A nanobody against a Halanaerobiales protein

The target is a protein from Halanaerobiales, or possibly one domain of it, annotated as a predicted metal-binding protein that may also bind nucleic acids. The site is a patch of strands, where hydrophobic side chains lie among charged ones, bordered by loops and a little helix.

The target sequence is: MEIDLSRLEETGSHGKISRQVDFPDISFRHEKLETPSPFKLELDIYSTKDSFVFSGILEGEILLTCSRCLEKFLHGIKLKIDEELMKNEIDDLSRVDLTSNLVEDILLSLPIKPVCSEDCKGLCSVCGHNLNEGDCGCNRESIDPRLAKLKEFYDKQ

The binder is a nanobody of 116 residues, which starts as: EVQLQASGGGLVQAGGSLRLSCAASRSISGPYIMGWYRQAPGKQRELVASIGSLGYTLYPDSVKGRFAISRDNAENTVYLQMNSLKPEDTAVYYCNTRDSAGQQFWGQGTQVTVSS

Backbone model:
Amino acid sequence: MEIDLSRLEETGSHGKISRQVDFPDISFRHEKLETPSPFKLELDIYSTKDSFVFSGILEGEILLTCSRCLEKFLHGIKLKIDEELMKNEIDDLSRVDLTSNLVEDILLSLPIKPVCSEDCKGLCSVCGHNLNEGDCGCNRESIDPRLAKLKEFYDKQ
Amino acid sequence: EVQLQASGGGLVQAGGSLRLSCAASRSISGPYIMGWYRQAPGKQRELVASIGSLGYTLYPDSVKGRFAISRDNAENTVYLQMNSLKPEDTAVYYCNTRDSAGQQFWGQGTQVTVSS
């Protein structure tokens, strides 16, 4: 996502950007994260003596995988954006790219253990059935085989 | 705090249709997910449909093609159109919102009963 700042170079200049932004290549731990719709970006841009200051809101939706049942679910994102770029670090004022800053903000906002619902029961440890759809009937109270041998020893004494 | 008011449940013959609606008491700032869940006696509450603020929809296979979720953002309202209803769809239906912090708000349930 590139921004033209060339008209805002003079100190004290102010600009606004309102646009939709796609993030087709969001990756977290080598897994592609899907963004089903473009994000909405609203920015105010202020030119200071030495920098451009960006202040605004980034909103959108991302598909996450539930850490308990592995089903996809929608996660809403609303982020306050506060970024600063030093003027002496910008090569071309007509093509300033904030994409990596915005992607980092998105990734830092994501839940560590995403769940589709607080009530999610997850998958059966025996057969992999999604327990939210009903109980599969498997016996999940089985004892670790190593502990089962120990229990048999105690029971025979 | 958001209050959710669901309506539209009732008794219907198999093969029939119902439309559920759920209005939020106020606007929720930013993108929020709205959805419908159901709970049959003796079962866990399950997702039936969800919809993002930009209209993307998700359905489990059990209702895909028969149910359609929609929303009216100006009215803070979510709808569930249920077609080709089966006795297995009998449950209490709950609407839900989830904000960007992951906080959920639940409506009171509305009973849907499908007779054979």

Residues are numbered sequentially along each chain, not by an antibody scheme. All structures and binding outcomes here are computed predictions, and none has been measured in an assay. Each design carries one substitution and is compared with its parent, the best design up to that point.

We begin with L58->I in the binder's CDR2, and the predicted effect on binding is favorable. Leucine lies against the target's L63, F73 and L74, while isoleucine keeps F73 and L74 and lets go of L63. The contacts alone don't explain the gain, though branching nearer the backbone may fit better here. I58 is carried forward.

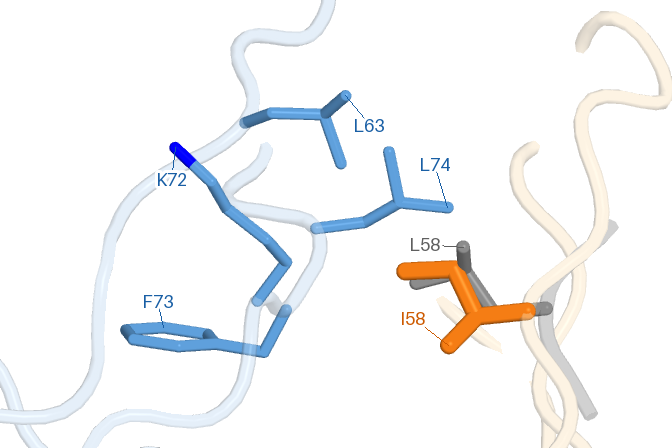
L58->I beside the target's L63, K72, F73 and L74, with the old side chain in gray, the new one in orange and target residues in blue. The close-ups each come from a single predicted structure, whose polar contacts are dashed; the description keeps to bonds found in a majority of the models.

With Y56->F, also in CDR2, binding is expected to fall far below the parent's. The tyrosine rests on the target's P36, L63 and L74, a hydrophobic cluster that ought to suit phenylalanine too, yet the variant has no reliable docked position. The hydroxyl seems to matter, although no hydrogen bond from it is apparent.

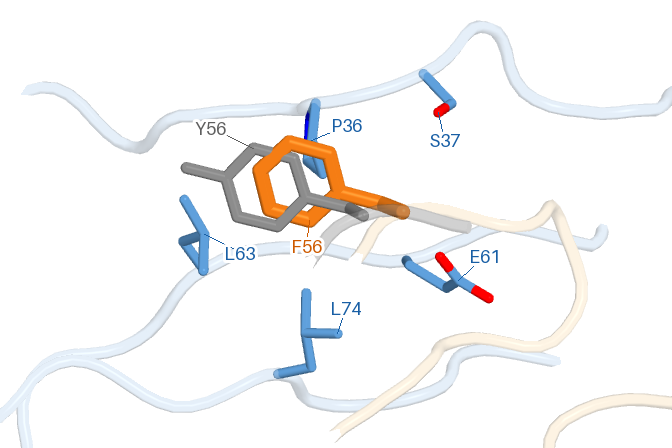
Y56->F with the target's P36, S37, E61, L63 and L74.

Next is Y56->V, which is predicted to be a much looser binder. Again the nanobody cannot be placed with confidence. Valine is hydrophobic but short, and probably cannot span the target's P36, L63 and L74 as the tyrosine ring does.

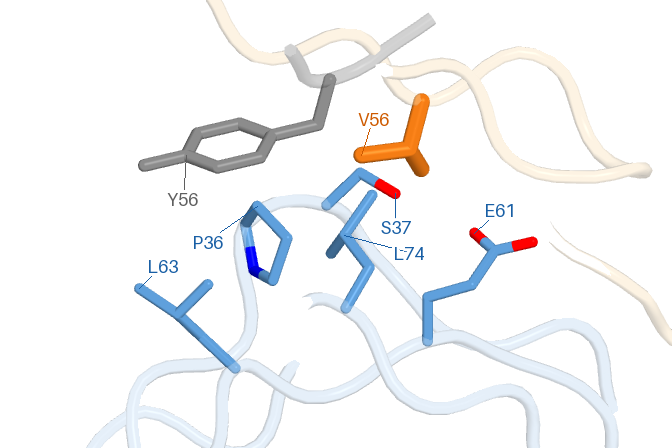
Y56->V with the target's P36, S37, E61, L63 and L74.

Modelling S100->V in CDR3 suggests better binding. Serine touches the target's I77, and valine reaches G76 as well. Glycine leaves the strand's surface exposed, which plausibly suits a compact nonpolar neighbor. The binder's Q104 also gains packing and a hydrogen bond with the target's S117, so part of the benefit may be indirect. V100 joins I58 in the parent.

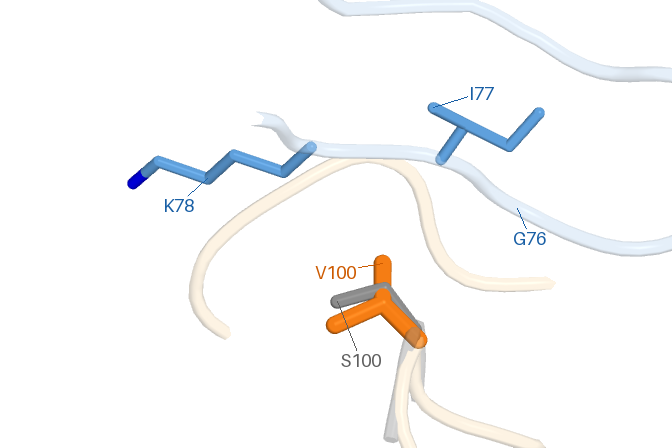
S100->V with the target's G76, I77 and K78.

The design with S29->L in CDR1 is likely, by prediction, to bind far more loosely than the parent. Serine hydrogen bonds to the target's K78, and with leucine no dependable complex emerges. A hydrocarbon side chain has nothing to offer the lysine's charged tip, which may be the problem.

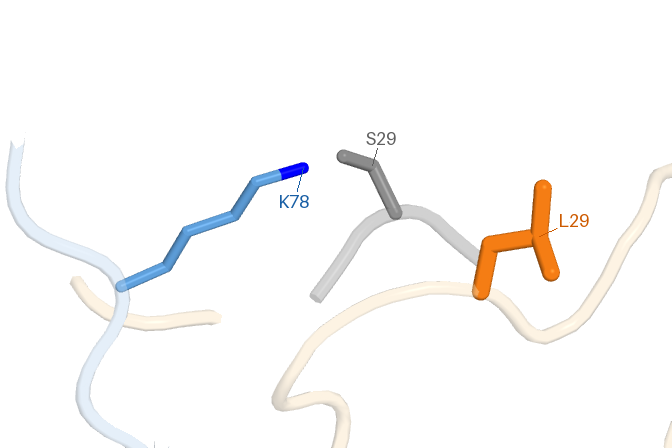
S29->L with the target's K78.

For S50->Y in CDR2, the computed outcome is a large loss. Serine only grazes the target's L74, and the tyrosine variant finds no convincing way to dock. A light contact need not mean spare room, and the ring may simply be too big for the gap.

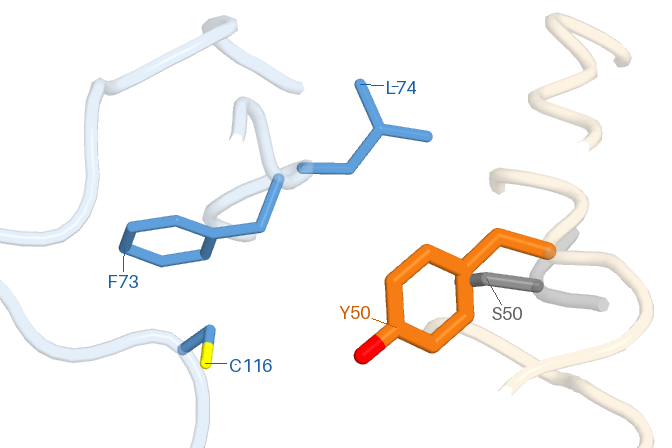
S50->Y with the target's F73, L74 and C116.

The predicted effect of R98->Y in CDR3 is strongly unfavorable. In this parent, arginine lies against the target's F73 and hydrogen bonds to the backbone of V115 and C116. With tyrosine, the placement of the binder becomes uncertain. A rigid ring presumably cannot copy a long, flexible side chain with a polar end.

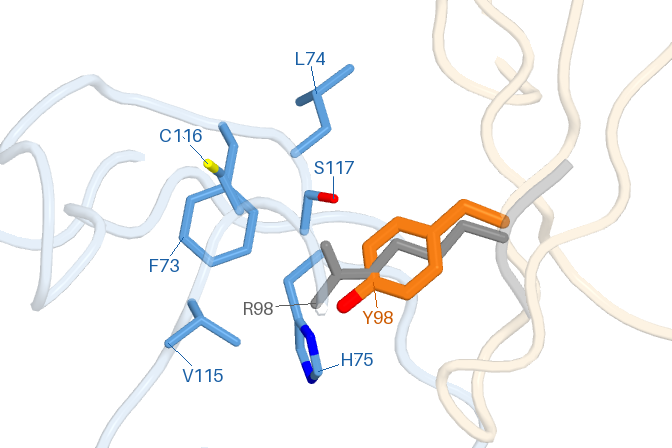
R98->Y with the target's F73, L74, H75, V115, C116 and S117.

With S29->D, binding is expected to increase. Serine's hydrogen bond to the target's K78 becomes a salt bridge, and the aspartate also packs against the lysine. Set beside the leucine result, this suggests that the position favors a polar partner for K78, especially a negatively charged one. The parent now carries D29, I58 and V100.

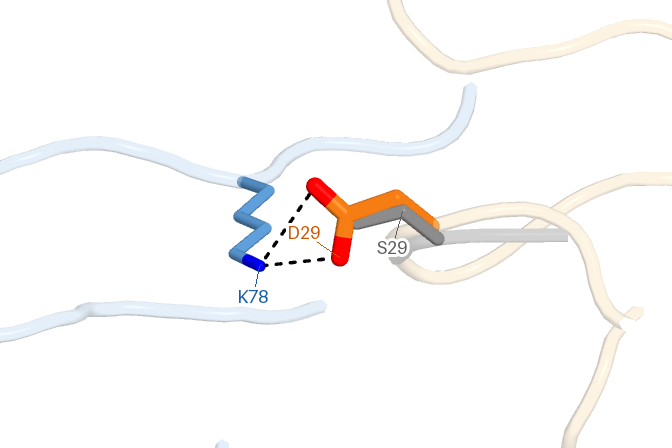
S29->D with the target's K78.

Back in CDR3, Q104->R gives what is predicted to be a much looser binder. Glutamine packs against the target's S117 and hydrogen bonds to it, whereas arginine gives up both and bonds to the backbone of C116. The longer, charged side chain finds a new partner, but apparently a poor replacement.

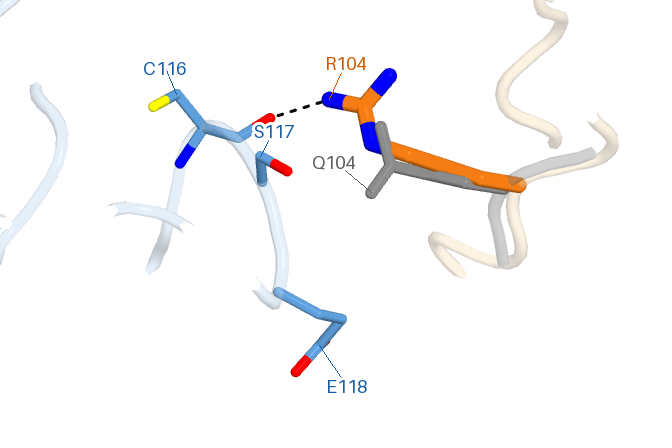
Q104->R with the target's C116, S117 and E118.

Modelling R98->F suggests far poorer binding. In the current parent, arginine's steady contact is with the target's F73, and phenylalanine leaves it for C116 and S117. The binder's P31, I33 and V100 pick up contacts, but D29 loses its salt bridge and packing with the target's K78. The ring seems to shift the binder enough to disturb CDR1.

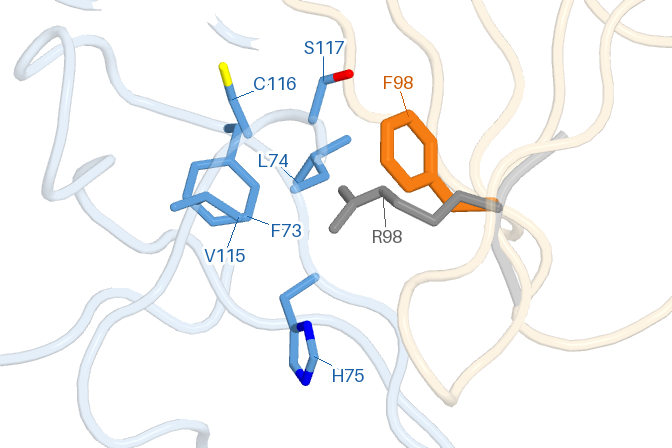
R98->F with the target's F73, L74, H75, V115, C116 and S117.

The Q104->Y design is predicted to be looser than the parent. Tyrosine packs against the target's S117 and E118 and hydrogen bonds to the backbone of C116, while the binder's V100 gains a contact with K78. As with arginine, though, the hydrogen bond to S117 disappears, and the added packing does not appear to make up for it.

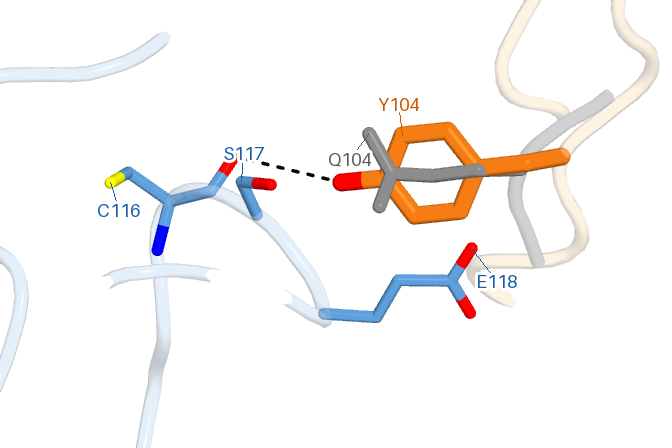
Q104->Y with the target's C116, S117 and E118.

For R98->A, the computed outcome is a loss. Arginine's packing against the target's F73 is gone, and alanine makes no lasting contact of its own. The drop is milder than with either aromatic residue, so leaving this space empty may cost less than filling it with the wrong shape.

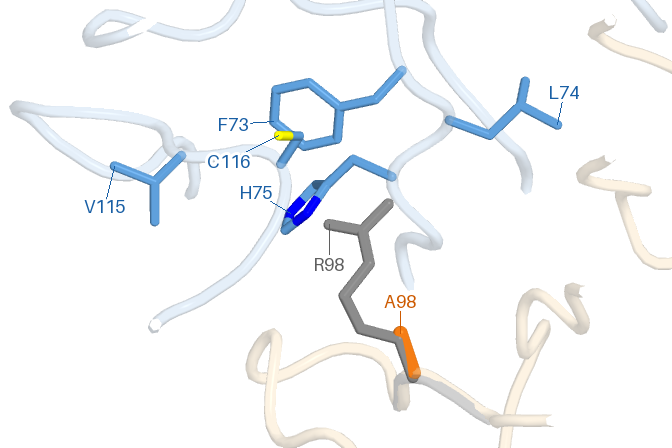
R98->A with the target's F73, L74, H75, V115 and C116.

L54->F in CDR2 has about no net effect on predicted binding. Leucine touches the target's S37, while phenylalanine lies against G60 and E61, and the binder's neighboring S53 loses its side-chain hydrogen bond to E61. The new packing and the lost interactions may roughly cancel. The parent keeps L54.

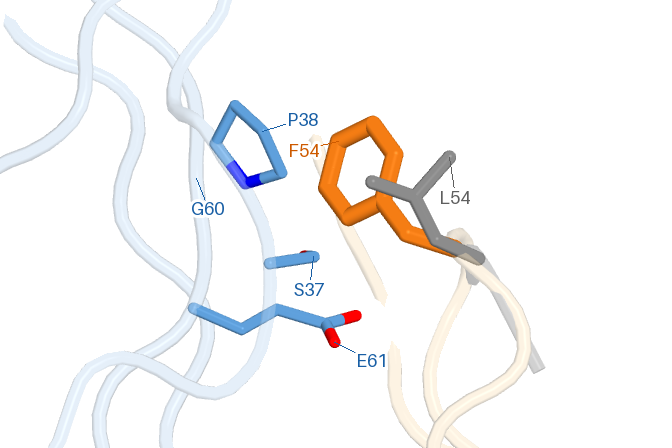
L54->F with the target's S37, P38, G60 and E61.

With R98->G, binding is expected to decrease sharply. The arginine that rests on the target's F73 is removed, and no trustworthy docked structure remains. Alanine lacks that contact too and fares less badly, so glycine may add a penalty by making the base of CDR3 more flexible.

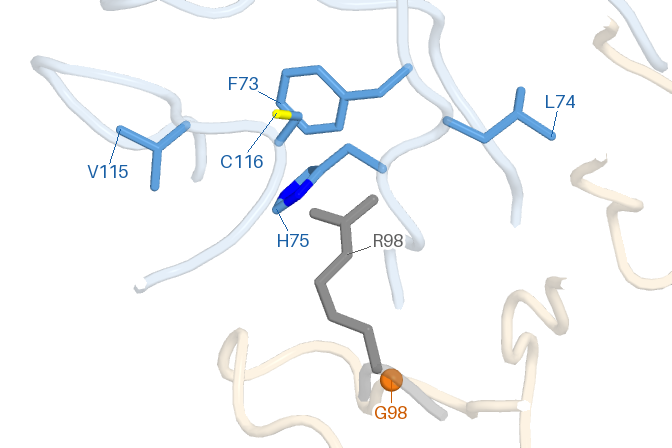
R98->G with the target's F73, L74, H75, V115 and C116.

Y56->A is predicted to make a much looser binder. Alanine still touches the target's P36 and L74 but loses L63, and the backbone at binder positions 54 and 56 now hydrogen bonds to the target's E61. Contacts shift in CDR1 too, where D29 no longer packs against K78. The interface seems to rearrange around the missing ring without compensating for it.

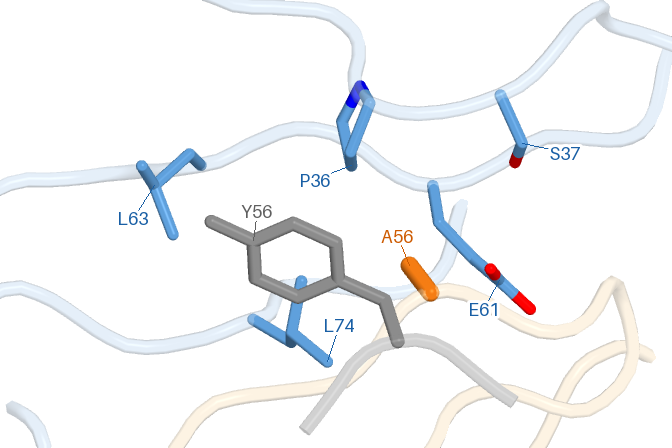
Y56->A with the target's P36, S37, E61, L63 and L74.

Modelling D29->E suggests poorer binding. Both acids pack against the target's K78 and form a salt bridge with it, so the contacts do not account for the difference. One possibility is that the longer glutamate gives up more freedom of movement to make the same interaction.

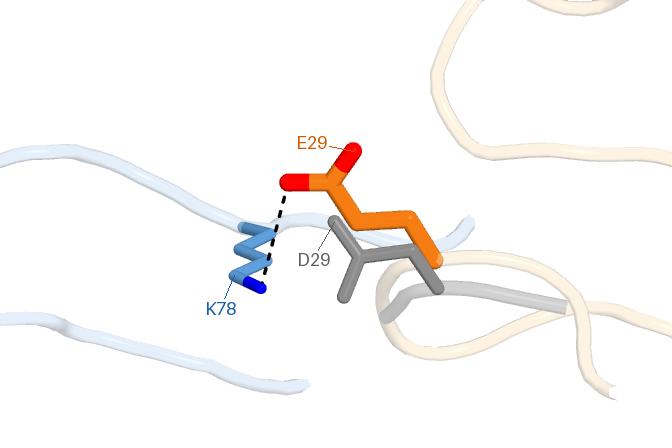
D29->E with the target's K78.

The design with S53->D in CDR2 is likely to be looser than the parent, according to the prediction. Serine hydrogen bonds to the target's E61 through both backbone and side chain, and aspartate keeps only the backbone bond. It normally cannot donate a hydrogen bond as a hydroxyl does, and its charge probably repels the glutamate.

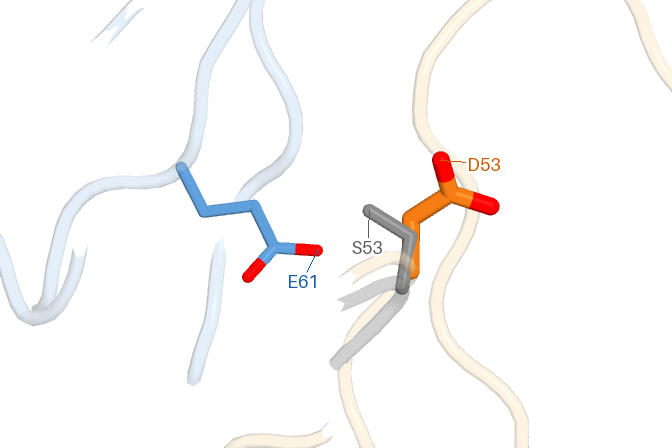
S53->D with the target's E61.

For P31->I in CDR1, the computed outcome is a large loss. Proline sits against the target's E59, G60 and I77. Isoleucine keeps E59 and G60 and trades I77 for E61 and G76, while the binder's D29 loses both its salt bridge and its packing with K78. Proline's constrained backbone may be what holds the loop so that D29 can reach the lysine.

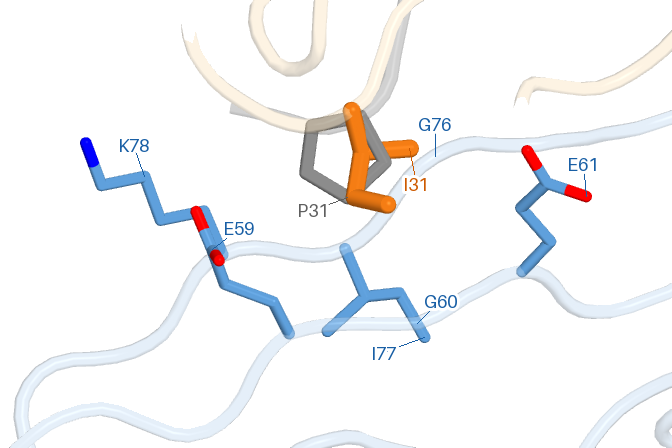
P31->I with the target's E59, G60, E61, G76, I77 and K78.

The best design overall combines L58->I, S100->V and S29->D. It is predicted to bind far better than the starting nanobody, and its interface is modelled with confidence.

Its sequence is: EVQLQASGGGLVQAGGSLRLSCAASRSIDGPYIMGWYRQAPGKQRELVASIGSLGYTIYPDSVKGRFAISRDNAENTVYLQMNSLKPEDTAVYYCNTRDVAGQQFWGQGTQVTVSS

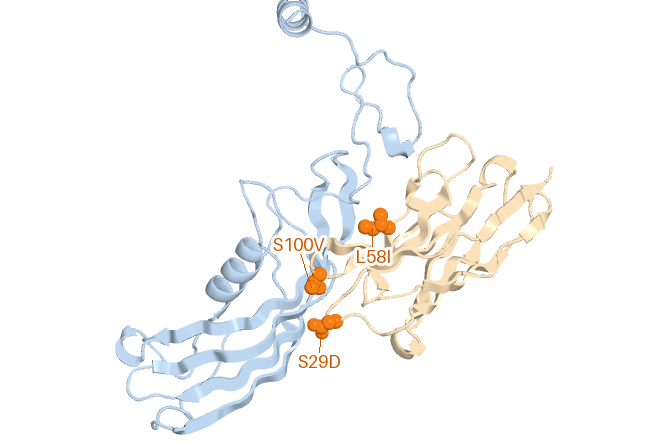
The whole final complex, with the target in pale blue, the binder in pale orange and the side chains that differ from the start as orange spheres.

So what does this target want from a binder? The predictions favor hydrophobic cover for its strands, with well-matched polar partners around it. That means tyrosine at binder position 56, over the target's P36, L63 and L74, isoleucine at 58 and arginine at 98 against F73, and valine at 100 against G76 and I77. On the polar side, they favor aspartate at 29 for the target's K78, with proline kept at 31, serine at 53 for E61, and glutamine at 104 for S117. Position 54 accepts leucine or phenylalanine. The binder's I33 and framework residue Q44 also touch the target, but neither was varied.

The predictions argue against trimming Y56, even by its hydroxyl, and against replacing R98 with a ring or a tiny residue. They also disfavor a bulky ring at 50, an acid at 53, leucine or the longer glutamate at 29, and larger side chains at 104 that give up the hydrogen bond to the target's S117. New contacts are no guarantee of better predicted binding, particularly when they come at the expense of the salt bridge to the target's K78.